Q: The target is a DUF1902 domain-containing protein from Sphingomonadaceae: MAAFRICFFNEIPDSTGHDHHCCQRSIEILEAADVEEAIALAIREFEELEKIARWDLHAHTYECAPLDMDI

The starting antibody Fv, numbered sequentially along each chain, is: VH: EVQLVESGGGVVQPGRSLRLSCAASGFTLSNNYSHWVRQAPGRGLEWVAVIIDARNETHYVDSVKGRFTISRDNSKNTLYLQMNSLRAEDTAVYFCASEVYLDGETYVYWGQGTLVTVSS VL: DIQMTQSPSSLSASVGDRVTITCRASQSVSPLLNWYQQKPGKAPNLLIFATIFLQSGVPSRFSGSGSGTEFTLTISSLQPEDFAAYYCLQEKEFPYTFGQGTRLEIK

Co-folded model of the target and the binder:
Amino acid sequence: MAAFRICFFNEIPDSTGHDHHCCQRSIEILEAADVEEAIALAIREFEELEKIARWDLHAHTYECAPLDMDI
Amino acid sequence: EVQLVESGGGVVQPGRSLRLSCAASGFTLSNNYSHWVRQAPGRGLEWVAVIIDARNETHYVDSVKGRFTISRDNSKNTLYLQMNSLRAEDTAVYFCASEVYLDGETYVYWGQGTLVTVSS
Amino acid sequence: DIQMTQSPSSLSASVGDRVTITCRASQSVSPLLNWYQQKPGKAPNLLIFATIFLQSGVPSRFSGSGSGTEFTLTISSLQPEDFAAYYCLQEKEFPYTFGQGTRLEIK
């Protein structure tokens, strides 16, 4: 098992119309078998926290990275 | 009670148009993804289109691009599918569907379907 | 477009059997894969979302697994009410695509 951080991003245009890749919410999954399970768990938690039926109502993309766990 | 009710199906000749409606009650369409999914008689499911107000987006399966338009009237809480230049291969039962968050849970609600038959 | 291929296309099994249906994607869709059940003359019902999560109200004999391009729906002990068609659906990218379906019949 391993730990992961999943960030949910939106593309936010600035006043010139250029998009910025902005993290709206970061979710840490402390125990998952692999990256795919971590993303599934993070999606469910994101939907719960945001109170929405689909993660992609409030975010455009997500990115997953391994997280070091304290010993 | 959450309910989706489709209407507007019927028999039409190729090249003609139909407009399907999907009236929603018990939840607000504008807060959710709203989909059309079709099923040709005796065949599998095919996703057709989605409208996502929150992202100002619509998307379509390639076979209907340029012919079908998904839209919504928020004052009537009703989803539409305008189907132009209909072809025999568009013959199907058309379902509307929406994902809804209620009390910590996600549900997917579906209408009963409306039959469109395109035949000469 | 992402192609979804189910196997088998149909199968017959007895009440109490363990049943497995497989869905293969032409590219990775993990974990954005759902499973639906459809009874004749009815709209589909969601069983599994995000590969592994059981929809509220769905019996615990249903389970989902898989990653990347290979996904499995399992019914641990088949019941008479499980006669239906089953479909996987990828929601990774537009256009969303269903598998061609699996018809489950009881012997």

A: Every structure and binding effect discussed here is a computational prediction, not a measurement.

Q: True or false: heavy-chain R55Y is predicted to outperform the starting design.

A: False, the two tie. In CDR-H2, the arginine hydrogen-bonds to target H60 and rests against it, while the tyrosine only grazes target L57 and H60. The lost bond has no evident cost, and the starting design remains the incumbent.

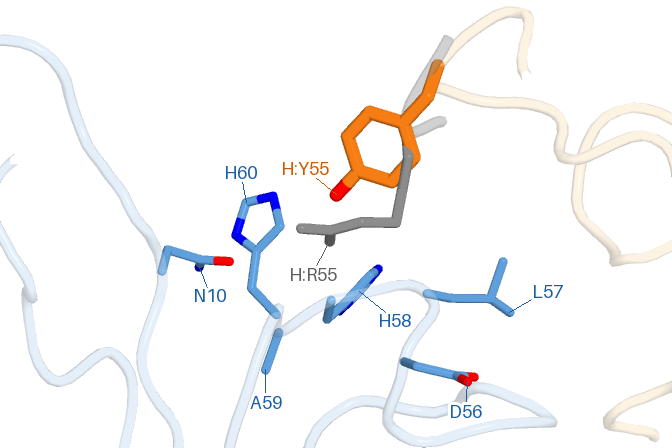
Heavy-chain R55Y near target L57 and H60, with the old side chain gray, the new one orange and target residues blue. The close-ups each come from a single predicted structure, whose polar contacts are dashed; some don't hold up in repeat predictions, and the text doesn't count them.

Q: With heavy-chain S34T/R55Y and light-chain F49T, would the modelled binder hold on more firmly?

A: Yes, more firmly. This time Y55 hydrogen-bonds to the backbone of target D56 and L57 and lies against both, as well as H60. Neither position 34 in CDR-H1 nor framework position 49 has a steady target contact before or after. Since R55Y alone ties, they may help indirectly by positioning the loops, but their contributions cannot be separated. All three replacements enter the incumbent.

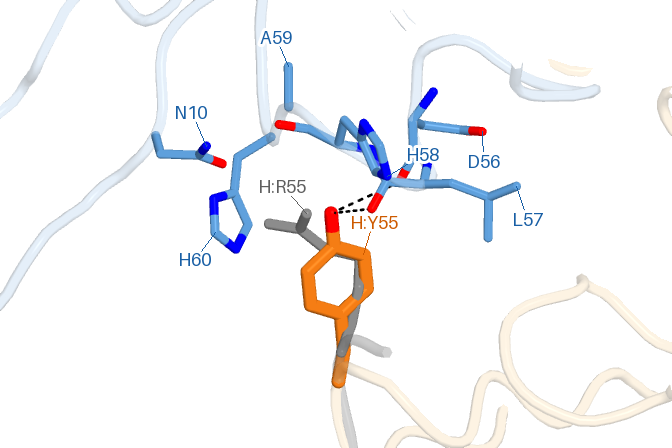
Heavy-chain R55Y beside target D56, L57 and H60.

Q: Would light-chain L32W likely compromise the predicted hold?

A: Yes, severely. The CDR-L1 leucine sits against target Y62, and with tryptophan no reliable bound arrangement emerges. The double ring may be too bulky for this spot.

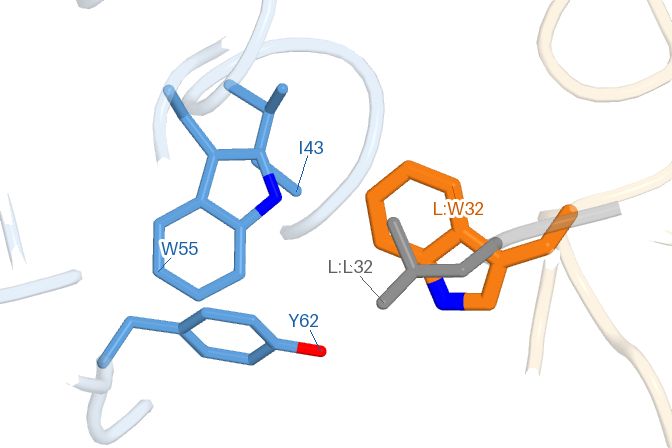
Light-chain L32W with target I43, W55 and Y62.

Q: Is heavy-chain Y101H with light-chain L32E/Y96V predicted to strengthen or weaken binding?

A: To weaken it greatly, with no trustworthy placement on the target. Three contact residues change together: Y101 in CDR-H3 covers target K51, I52 and A53, L32 meets target Y62, and Y96 in CDR-L3 hydrogen-bonds to and leans on target R54. Losing hydrophobic surface across these sites may be the cause, but no single replacement can be blamed.

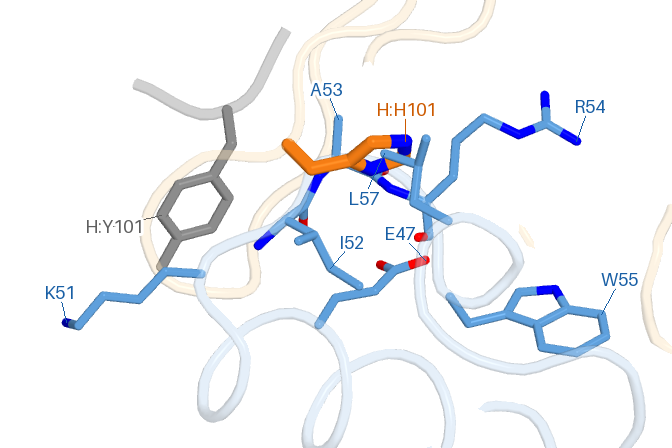
Heavy-chain Y101H near target K51, I52 and A53, with the variant overlaid on the earlier design's pose.

Q: Does heavy-chain Y55I with light-chain S30G/L32I make the binder less effective in the predictions?

A: Yes, less effective. Isoleucine at 55 has no side-chain hydrogen-bonding group and keeps none of the tyrosine's steady contacts. In CDR-L1, G30 only brushes target E36, where the serine nestled. I32 adds target I43 and W55 to its contact with Y62, but these gains apparently fail to offset the losses.

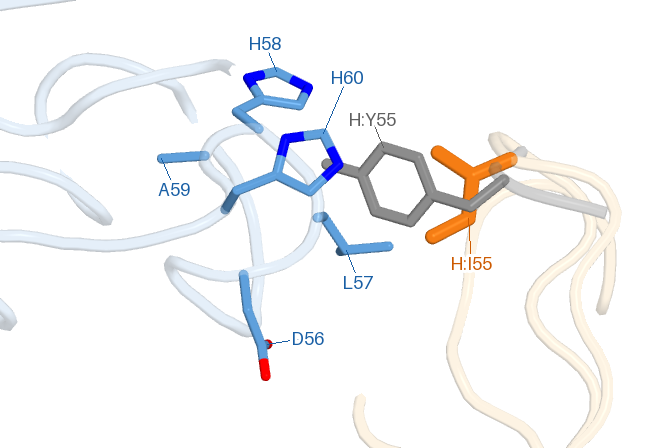
Heavy-chain Y55I near target D56, L57 and H60.

Q: True or false: heavy-chain Y33H/E99N with light-chain L32I is predicted to beat the incumbent.

A: False, it falls far short, and its position on the target is uncertain. Y33 in CDR-H1 lies against target R54, D56 and L57, hydrogen-bonding to both the side chain and backbone of D56. E99 in CDR-H3 forms a salt bridge with R54. A shorter ring and a neutral amide plausibly undo this network, although L32I also alters the residue facing target Y62.

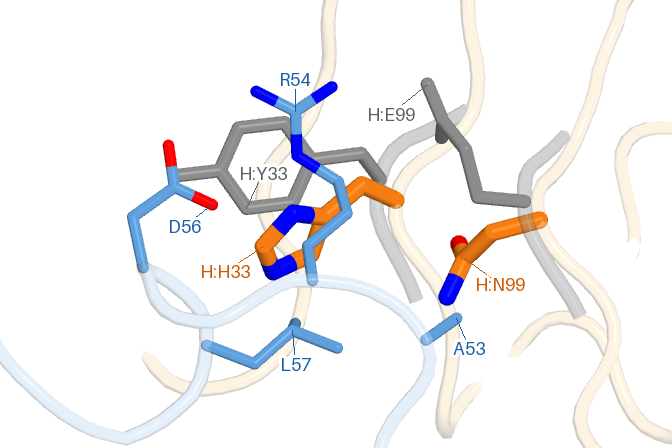
Heavy-chain Y33H/E99N around target R54, D56 and L57, with the variant overlaid on the earlier design's pose.

Q: With heavy-chain Y55R and light-chain S30G/T49F, would the computed hold be firmer?

A: No, about as firm as before. The arginine hydrogen-bonds to the backbone of target D56 and A59 and rests on H60, so it seems able to stand in for the tyrosine. G30 again loosens the contact with target E36, and position 49 still has no steady partner. Of the earlier replacements only heavy-chain S34T survives here, which hints at an indirect role for it. The incumbent stays.

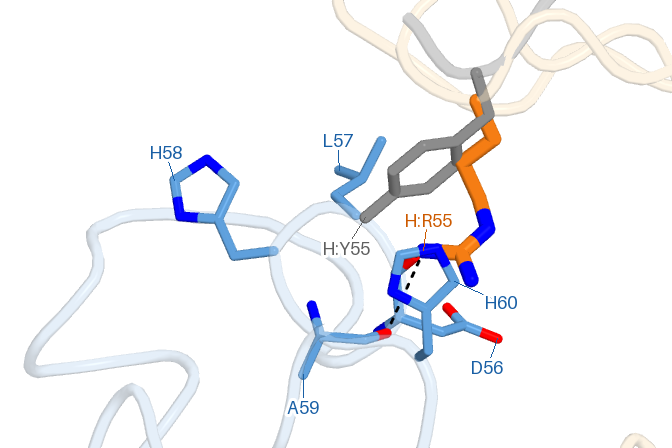
Heavy-chain Y55R beside target D56, A59 and H60.

Q: Would heavy-chain Y33S/Y55L/Y101W be expected to compromise the hold?

A: Yes, badly, and no dependable complex is predicted. All three tyrosines line the target loop running from K51 to L57. Serine is probably too short to reproduce Y33's bonds to D56, leucine lacks Y55's hydroxyl, and tryptophan changes the shape presented to K51, I52 and A53. Any of these could contribute.

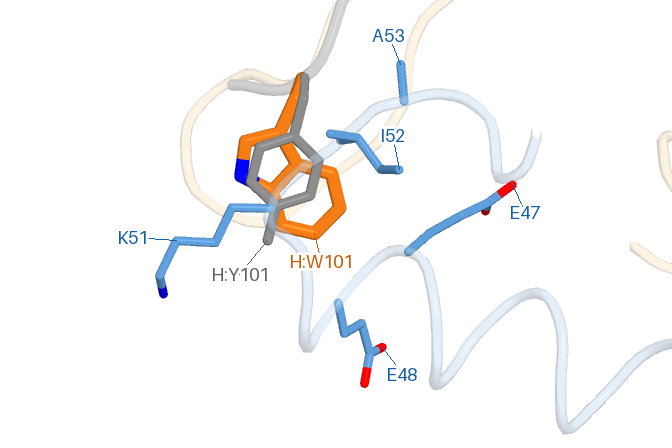
Heavy-chain Y101W near target K51, I52 and A53.

Q: Is heavy-chain V100K predicted to strengthen or weaken binding?

A: To weaken it sharply, leaving no credible binding arrangement. The valine only skims target A53, so lost contact hardly explains this. A long, charged lysine may disturb CDR-H3 between the contact residues E99 and Y101.

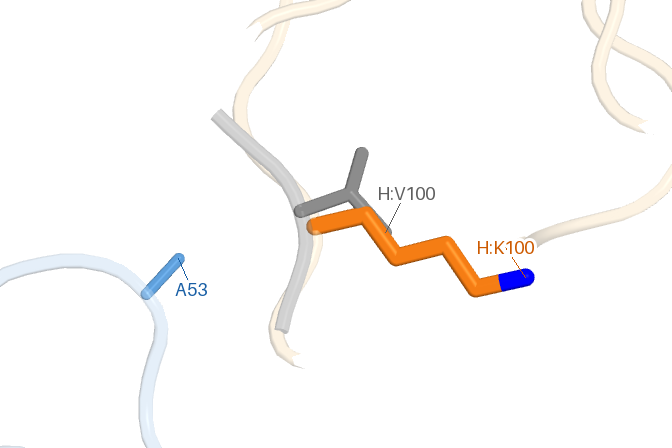
Heavy-chain V100K near target A53.

Q: Does light-chain Y96F render the modelled binder less effective?

A: No, it is about equally effective. Phenylalanine loses the hydrogen bond to target R54 but keeps a ring against it. The hydroxyl appears dispensable, perhaps because glutamates from both chains already pair with that arginine. The incumbent keeps Y96.

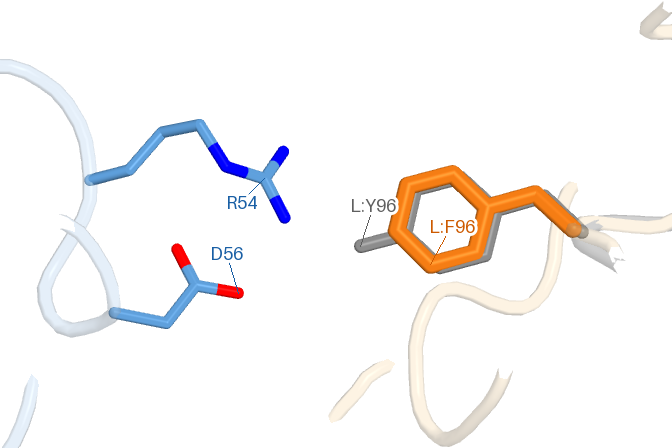
Light-chain Y96F with target R54 and D56.

Q: True or false: heavy-chain Y101E would outperform the incumbent in predicted binding.

A: False, it underperforms by a wide margin. The glutamate still touches target K51, I52 and A53, so the difference probably lies in chemistry. It replaces a broad ring with a negative charge, against partly nonpolar surface and near target E47 and E48.

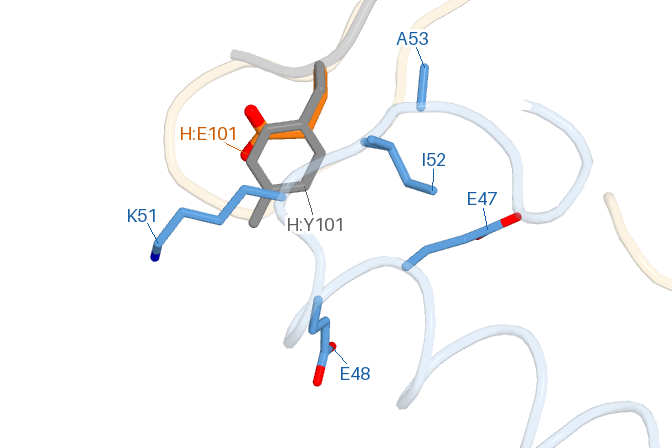
Heavy-chain Y101E among target E47, E48, K51, I52 and A53.

Q: With light-chain F53L, would the binder be expected to grip more firmly?

A: Yes, more firmly. In CDR-L2, the phenylalanine meets A40, L41 and R44 on the target helix, and the leucine keeps A40 and R44. Light-chain I52 gains target E37, while light-chain P31 loses target A40 and Y96 stops leaning on R54, though its hydrogen bond remains. The smaller side chain may let the loop settle better against the helix. F53L joins the incumbent.

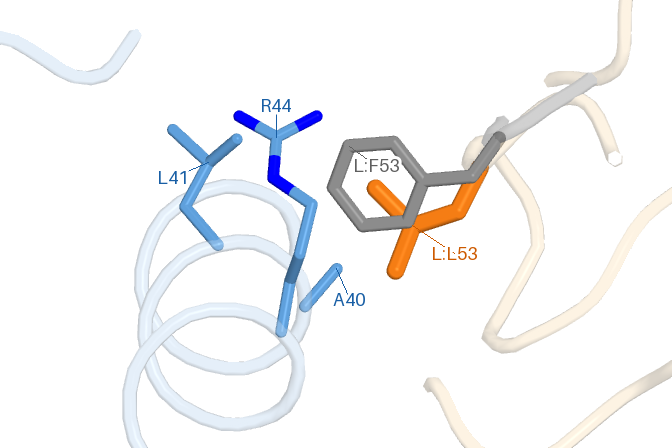
Light-chain F53L beside target A40, L41 and R44.

Q: Would heavy-chain Y55N/Y101E/T106Y likely compromise the modelled hold?

A: Yes, heavily, and the variant cannot be placed with confidence. Y101E is already very costly alone and could account for this. The step also shortens Y55, which now bonds to the backbone of target D56, L57 and A59, and puts a large ring where T106 in CDR-H3 meets target A53. Their separate effects are unknown.

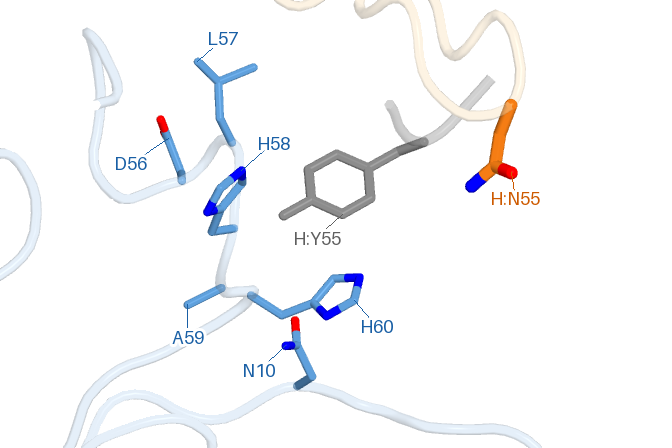
Heavy-chain Y55N near target D56, L57, A59 and H60, with the variant overlaid on the earlier design's pose.

Q: Is heavy-chain N31L predicted to strengthen or weaken binding?

A: Neither; predicted binding stays about the same. At this CDR-H1 position both side chains make only glancing contact with target L57, so the leucine probably has little to bury itself against. N31 stays.

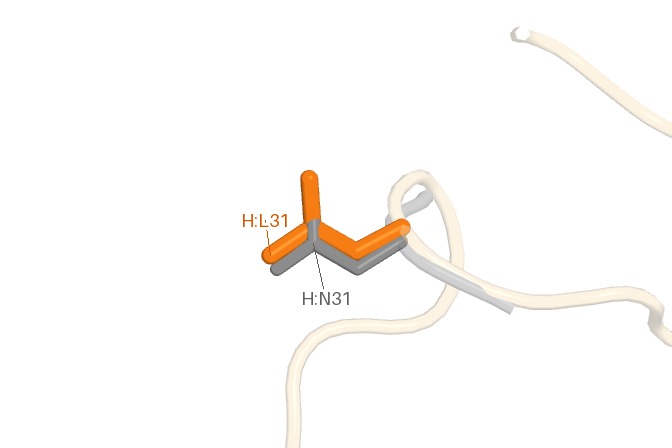
Heavy-chain N31L, with no target residue close enough to be drawn.

Q: Does heavy-chain N32Y make the binder less effective in the predictions?

A: Yes, far less, with no convincing fit to the target. N32 also just grazes target L57, so its contacts do not explain the loss. It may help shape CDR-H1 and orient the adjacent Y33 in a way that a bulky ring cannot.

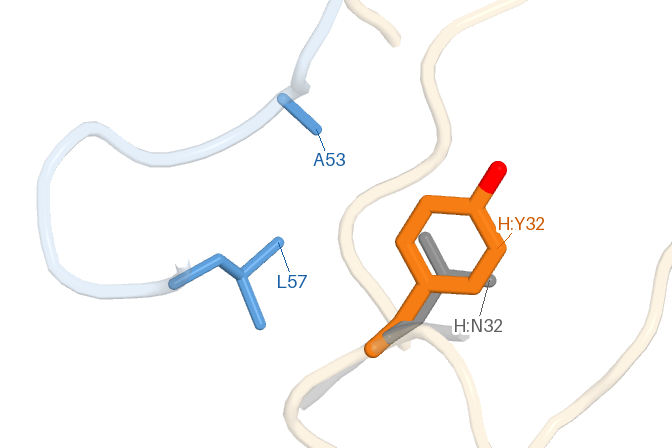
Heavy-chain N32Y near target A53 and L57.

Q: True or false: heavy-chain N32L/E99R/V100I is predicted to outperform the incumbent.

A: False, it does much worse and has no well-defined bound position. E99R swaps the salt-bridge partner of target R54 for another positive charge, a likely source of repulsion. N32 and V100 scarcely reach target L57 and A53 respectively, but both positions have proved sensitive alone, so the charge reversal may not be the whole cause.

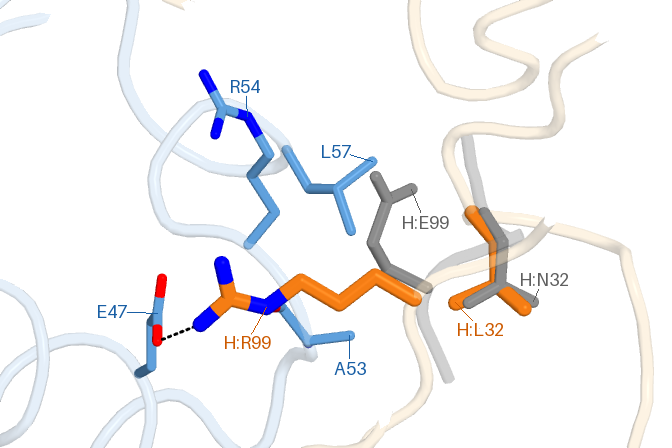
Heavy-chain E99R/N32L with target A53, R54 and L57, among others.

Q: With heavy-chain Y55R/Y101L and light-chain E91R, would the predicted hold be firmer?

A: No, less firm. In CDR-L3, E91 forms a salt bridge with target R54, whereas R91 puts a like charge beside it. L101 keeps the tyrosine's three partners with a smaller surface. R55 hydrogen-bonds to target H60 and the backbone of D56 and A59, but lets go of L57. Repulsion is a plausible cause, though this step does not isolate it.

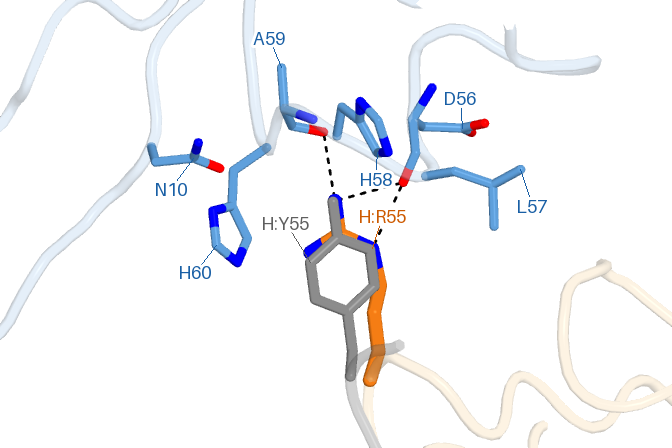
Heavy-chain Y55R with target D56, L57, A59 and H60.

Q: Which design is best overall?

A: The one carrying heavy-chain S34T/R55Y and light-chain F49T/F53L. It is predicted to bind far better than the start, with moderate confidence in the modelled interface. Its sequence is: VH: EVQLVESGGGVVQPGRSLRLSCAASGFTLSNNYTHWVRQAPGRGLEWVAVIIDAYNETHYVDSVKGRFTISRDNSKNTLYLQMNSLRAEDTAVYFCASEVYLDGETYVYWGQGTLVTVSS VL: DIQMTQSPSSLSASVGDRVTITCRASQSVSPLLNWYQQKPGKAPNLLITATILLQSGVPSRFSGSGSGTEFTLTISSLQPEDFAAYYCLQEKEFPYTFGQGTRLEIK

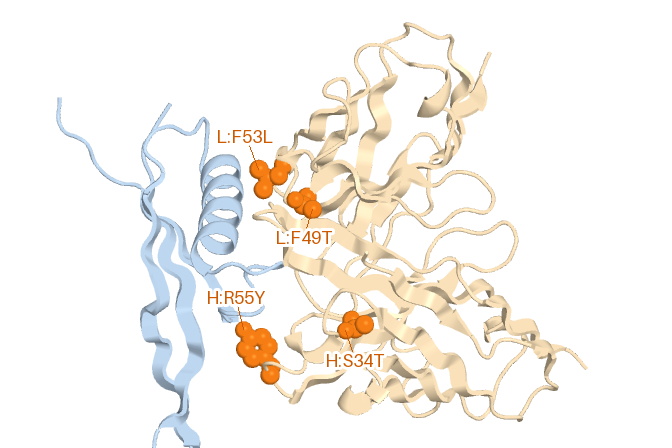
The final complex, with the target pale blue, the binder pale orange and side chains that differ from the start as orange spheres.

Q: What does this target want from a binder?

A: The predictions favor close cover of the target loop from K51 to L57. Target R54 is met by two acids, heavy-chain E99 and light-chain E91, and by a ring at light-chain 96, either tyrosine or phenylalanine. Heavy-chain Y33 supplies hydrogen bonds to target D56, and Y101 covers target K51, I52 and A53. Heavy-chain 55 suits a long side chain that can bond to the target backbone, such as tyrosine or arginine, with T34 possibly helping indirectly.

On the light chain, the predictions favor moderately sized hydrophobic residues: leucine over phenylalanine at 53 against the target helix, and leucine over tryptophan at 32 beside target Y62. They disfavor an acid at heavy-chain 101 and, on evidence from combined replacements, positive charges facing target R54. They also favor keeping heavy-chain N32 and V100, where a larger side chain can be very costly despite little contact with the target.